Interviewer: A histidine on a loop beside several acidic residues marks this site on an SgcJ/EcaC family oxidoreductase from Micrococcales. The binder is a nanobody, numbered sequentially rather than by antibody convention.

Target: MTLFSEFTEAFNAHDAAQLADLFTEDANFVNIFGQFMPGRDGIESGHADAFDSRIAVADLNLDKVKVVDVDSEVVVMYGFWTLKQPDGADAALSVPDGSGILTGVAECAGREWRFAAVSNTRVTPAPS

Starting nanobody: EVQLVESGGGLVQAGGSLRLSCVASGITLSNNRIAWYRQPPGNERDWVATIFKSVIAYADSVKGRFTVSRDNAKNTLYLQMNSLEPEDTATYYCWDYKNRIWGQGTLVTVSS

Designer: That histidine is the target's H14. Every structure here is a computer model, and every binding effect is predicted from those models, not measured.

Interviewer: Binder R33, in CDR1, rests against target H14, hydrogen-bonds to the N12 and A56 backbone and pairs with D59. In CDR3, K98 meets target A13 and D15, and R100 pairs with E9. I56, in CDR2, has no steady partner. Is R33L+I56W+K98I+R100E worth keeping?

Designer: No, predicted binding declines, and no reliable pose emerges. Removing three positive charges that face acids is the likely cause.

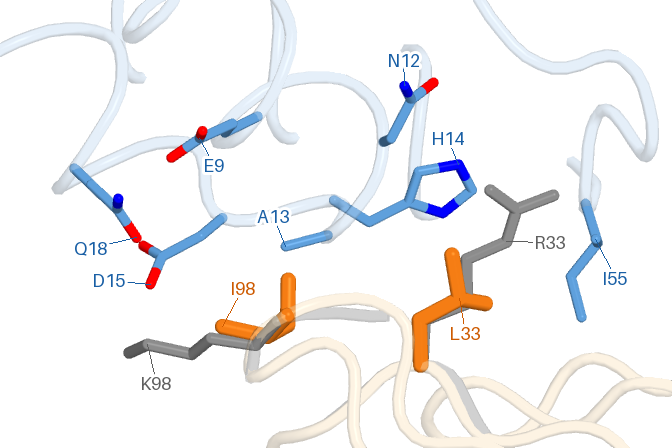
R33L and K98I overlaid on the earlier pose near target H14 and D15, with old side chains gray, new ones orange and target residues blue. Dashes in these pictures mark polar contacts in a single prediction; the description keeps to bonds found in a majority of the models.

Interviewer: Binder F52, in CDR2, lies against target H14 and F51. Would R33M+F52L make the complex more or less stable?

Designer: Less stable, by prediction, with an uncertain pose. Methionine lacks arginine's charge and hydrogen-bond donors, though either substitution could be responsible.

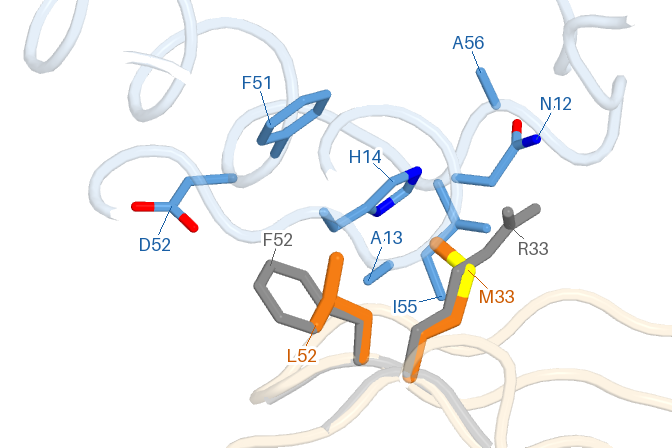
R33M and F52L overlaid on the earlier pose near target H14 and F51.

Interviewer: Binder Y97, in CDR3, leans on target N12. Is R33Y+I56Y+Y97F+K98Q worse than the starting design?

Designer: Yes, it is predicted to be worse, and its placement is unclear. Neutral side chains at 33 and 98 cannot form salt bridges to target D59 and D15, which may explain it.

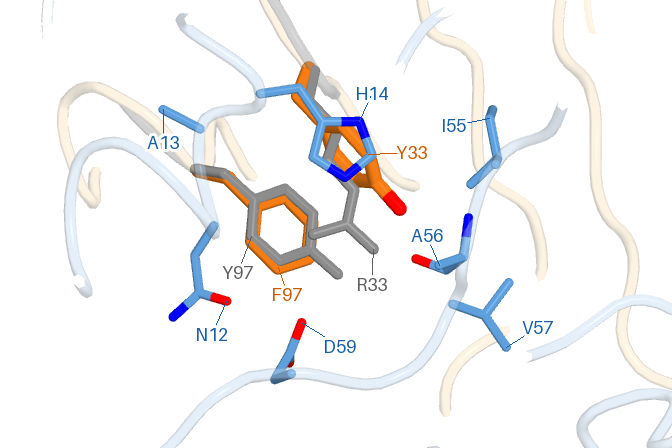
R33Y and Y97F overlaid on the earlier pose near target N12 and D59.

Interviewer: R33T+F52D changes both binder residues touching target H14. Is binding preserved?

Designer: No, expected binding is reduced, without a trustworthy pose. Threonine is probably too short to reach arginine's partners, and the aspartate would approach the target's own D52.

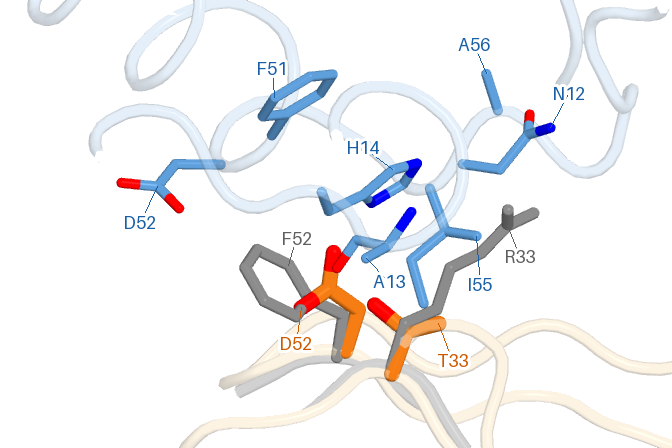
R33T and F52D overlaid on the earlier pose near target H14 and D52.

Interviewer: Binder N32 has no steady contact, and A57 grazes target V57. Classify N32Y+A57K+Y97F+R100K, which also alters the partners of target N12 and E9.

Designer: Detrimental to predicted affinity. With no dependable pose, the contacts offer no explanation.

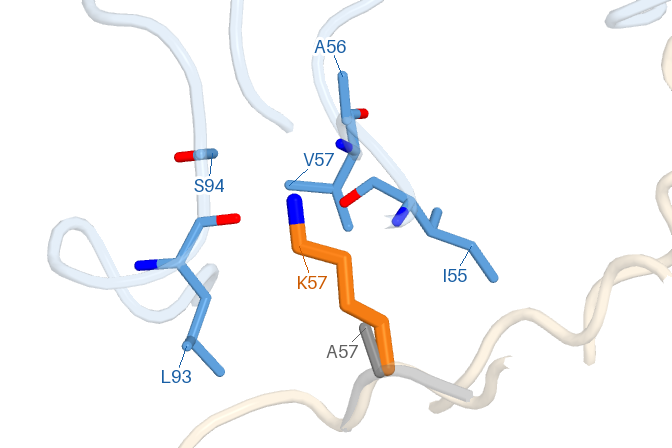
A57K overlaid on the earlier pose near target V57.

Interviewer: Binder K53 forms a salt bridge with target D52. Would K53G+Y97F be worth adopting?

Designer: No, modelled binding falls and the pose is doubtful. Glycine gives up that bridge and phenylalanine loses a hydroxyl near target N12; either might matter.

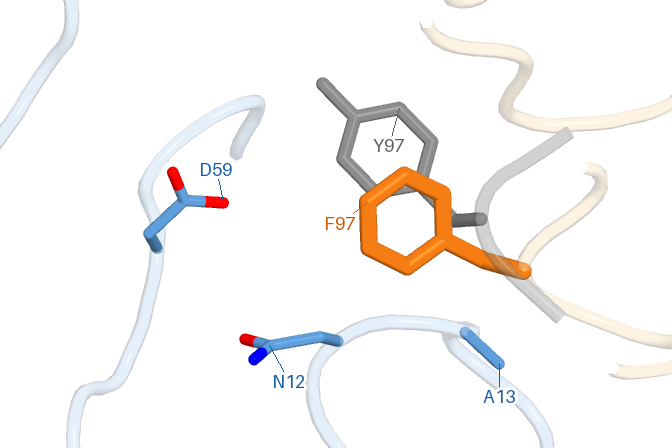
Y97F near target N12 and D59.

Interviewer: How stable is the complex with R100S alone, replacing the partner of target E9?

Designer: Less stable in the prediction, with no convincing pose. This isolates position 100 and suggests that a long, positive side chain helps hold the E9 helix.

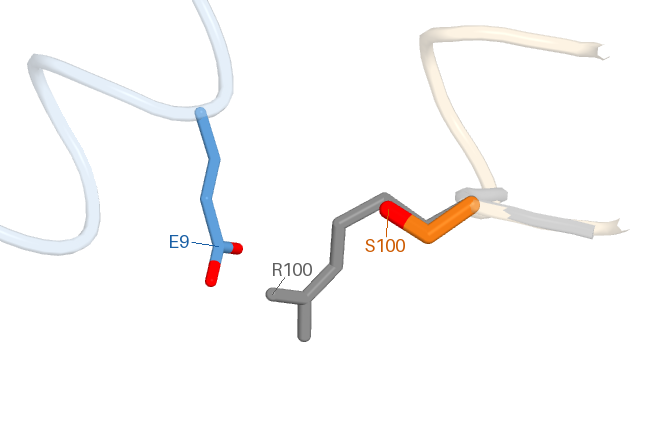
R100S overlaid on the earlier pose near target E9.

Interviewer: Binder N31 has no lasting contact, while V55, in CDR2, touches target D52. Is N31F+V55I worse than the starting design?

Designer: No, it's predicted to be better and becomes the current lead. The isoleucine keeps target D52 and also reaches the target's I55, while F31 finds no steady partner. Extra nonpolar packing is plausible, but the pair isn't separated.

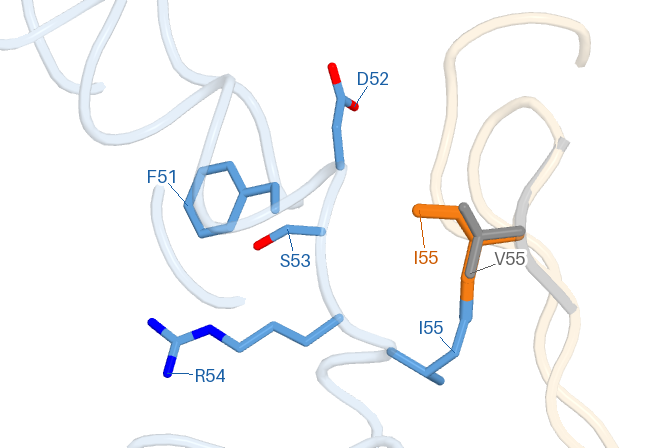
V55I near target D52 and I55.

Interviewer: Binder T50 and A59 brush target V57 and G88, respectively. Does binding survive T50D+F52L+A59V+Y97G, which also replaces the rings against target H14 and N12?

Designer: No, predicted binding drops sharply, and the pose is unresolved. Lost packing or another acid facing an acidic surface could contribute.

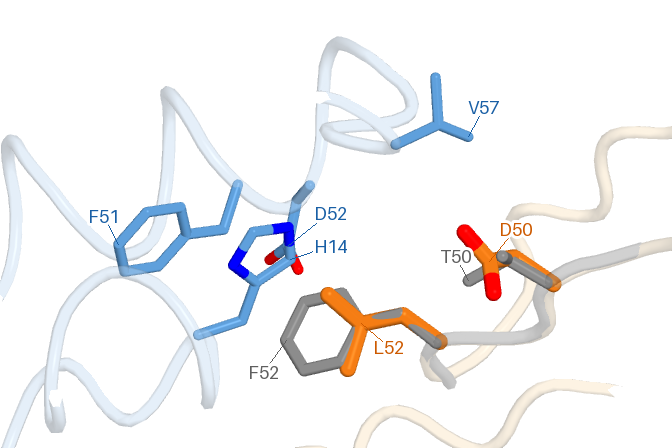
F52L and T50D overlaid on the earlier pose near target H14, F51 and V57.

Interviewer: Take A59R alone, at that light contact with target G88. Enhancing, neutral or detrimental?

Designer: Strongly enhancing, by prediction, so it joins the current lead. The arginine lies against target G88 and hydrogen-bonds to the D87 backbone. It apparently spans a gap that alanine cannot, and its charge suits this acidic loop.

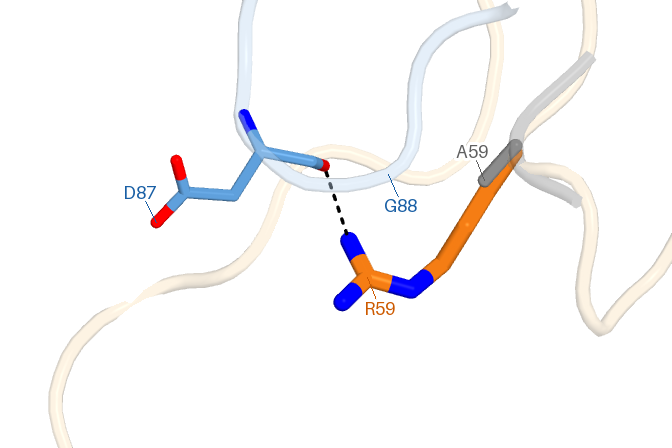
A59R near target D87 and G88.

Interviewer: Binder R33 now also bonds to the backbone of target V57 and A58, and R59 holds the D87 loop. Is R33K+R59M worth keeping?

Designer: No, computed binding declines steeply. Lysine retains target N12, A56 and H14 but loses V57, A58 and the D59 bridge. Methionine only skims G88. Arginine's branched hydrogen-bonding tip probably matters, though I can't divide the loss between positions.

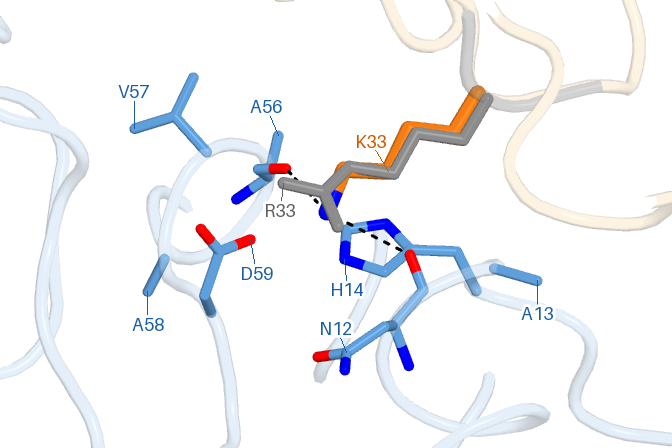
R33K near target N12, H14, A56 and D59.

Interviewer: In the current lead, binder R100 rests against target E9. What does R100E do to stability?

Designer: The modelled complex is far less stable, with no reliable pose. Glutamate likely repels E9, and the serine result suggests that losing arginine is itself costly.

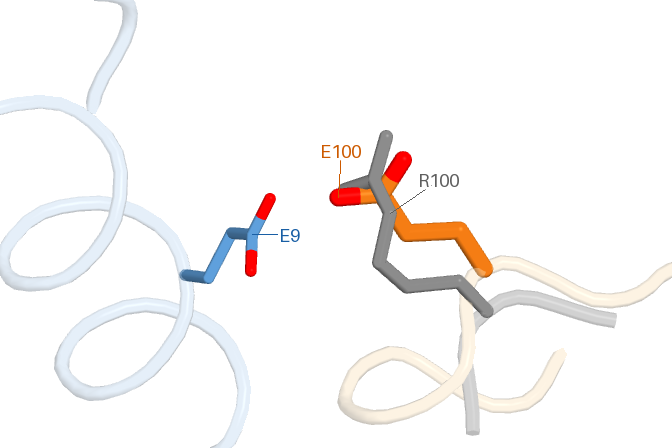
R100E overlaid on the earlier pose near target E9.

Interviewer: F52V+R59P replaces the binder's ring against target H14 and F51, and its link to D87. Is it worse than the current lead?

Designer: Yes, far worse in the prediction, and its placement is uncertain. Proline cannot supply arginine's hydrogen bond and may distort the backbone. Valine's share is unknown.

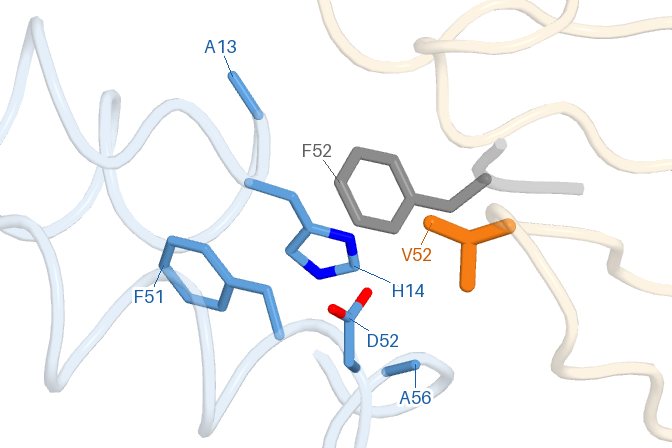
F52V overlaid near target H14 and F51.

Interviewer: I55V+R59A+Y97F+R100K alters the contacts with target D52, D87, N12 and E9. Is binding preserved?

Designer: No, expected binding is greatly reduced, with no firm pose. It reverses two adopted substitutions, and losing binder R59 may explain much of the drop.

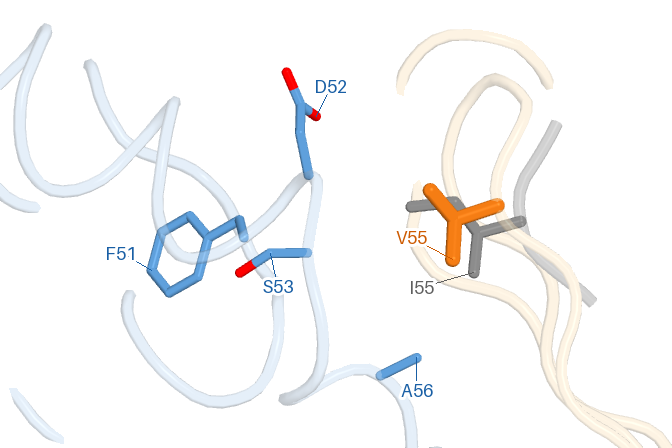
I55V near target D52 and A56.

Interviewer: Binder I51, in CDR2, has no steady target contact. How would you classify I51V?

Designer: Neutral for predicted affinity, so it isn't carried forward. Valine has no regular partner either, although binder R33 picks up target A13. Trimming a methyl group away from the contacts seems to matter little.

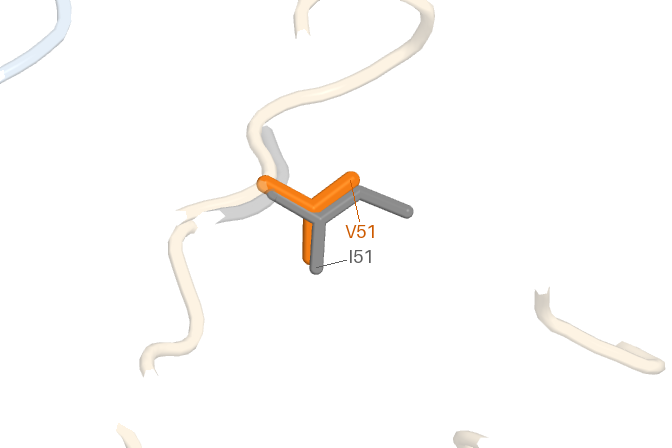
I51V, with no target residue close enough to be drawn.

Interviewer: Binder S54, I56 and Y58 lack steady contacts, while F52 touches target H14 and F51. Would F52G+S54N+I56S+Y58L be worth adopting?

Designer: Yes, predicted binding improves, making this the current lead. Binder N54 touches and hydrogen-bonds to target D52, and binder N32 settles against H14. G52, S56 and L58 make no steady contact. Binder R33 loses its bond to target A56, and K53 its bridge to target D52. CDR2 may be resettling around the glycine, but no single substitution can be credited. The ring at 52 is dispensable in this combination.

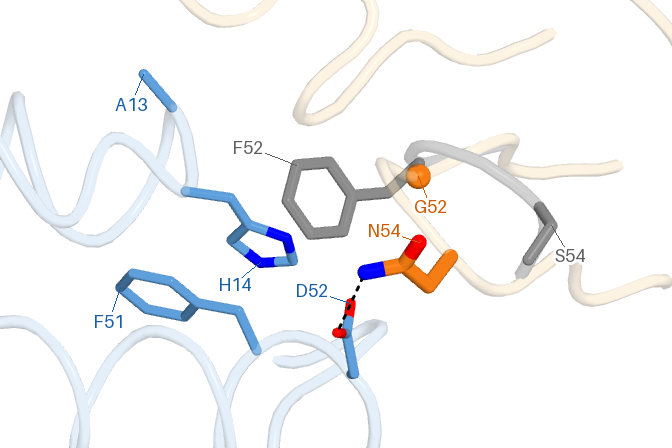
F52G and S54N near target H14, F51 and D52.

Interviewer: Binder S30 has no steady partner, while N32, N54 and Y97 meet target H14, D52 and N12, respectively. Would S30E+N32Y+N54Y+Y97W leave the complex more or less stable?

Designer: Much less stable, as modelled. Y32 leaves H14 and only grazes target A13 and D15, and Y54 touches D52 without the hydrogen bond. W97 keeps N12 and adds target D59, binder K98 gains A13, and E30 stays unengaged. The added bulk apparently fails to make up for the asparagines' contacts.

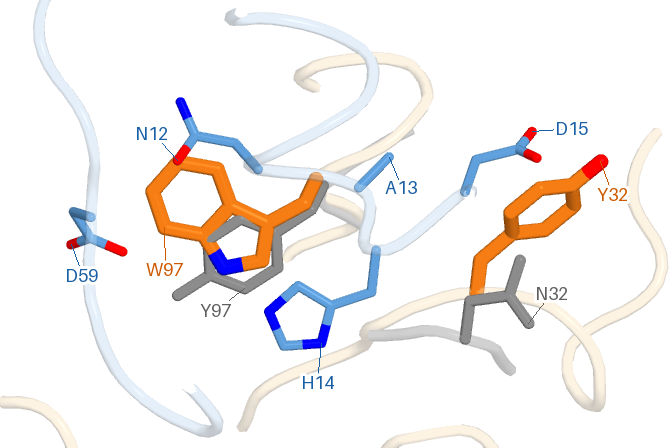
Y97W and N32Y near target N12, H14, D15 and D59.

Interviewer: Which design comes out best overall?

Designer: The one carrying N31F+F52G+S54N+V55I+I56S+Y58L+A59R. It is predicted to bind far better than the start, with a confidently modelled interface.

Final nanobody: EVQLVESGGGLVQAGGSLRLSCVASGITLSFNRIAWYRQPPGNERDWVATIGKNISALRDSVKGRFTVSRDNAKNTLYLQMNSLEPEDTATYYCWDYKNRIWGQGTLVTVSS

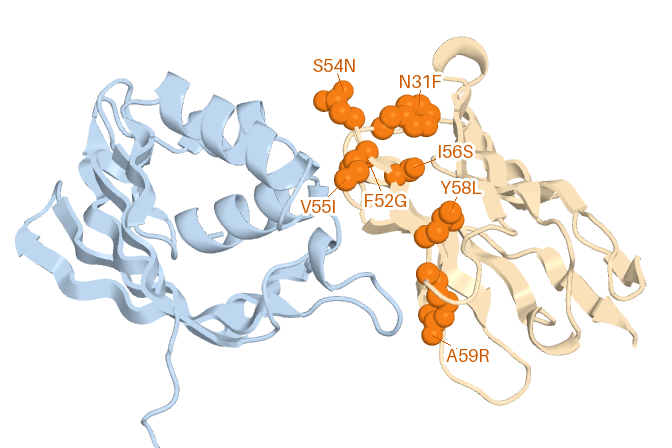
The whole final complex, with the target pale blue, the binder pale orange and side chains that differ from the start as orange spheres.

Interviewer: What does this target want from a binder?

Designer: The predictions favor long, positive side chains facing its acids and exposed backbone. Binder R33 sits against target H14, bridges to D59 and bonds to the N12, V57 and A58 backbone. Binder R59 reaches the target's D87 backbone, and R100 pairs with E9; those two have support from single substitutions. Binder K98 and K63 pair with target D15 and D90.

Around them, the favored design has asparagines at 32 and 54 for target H14 and D52, isoleucine at 55 against D52 and A56, and tyrosine at 97 against N12. Framework W47 covers target V57, P86 and A89, and binder D60 makes a backbone bond to G88.

The predictions argue against shortening those arginines or placing an acid opposite E9. Combinations that put tyrosine at 32 or 54, or alter Y97, also fare poorly, though those effects are never isolated.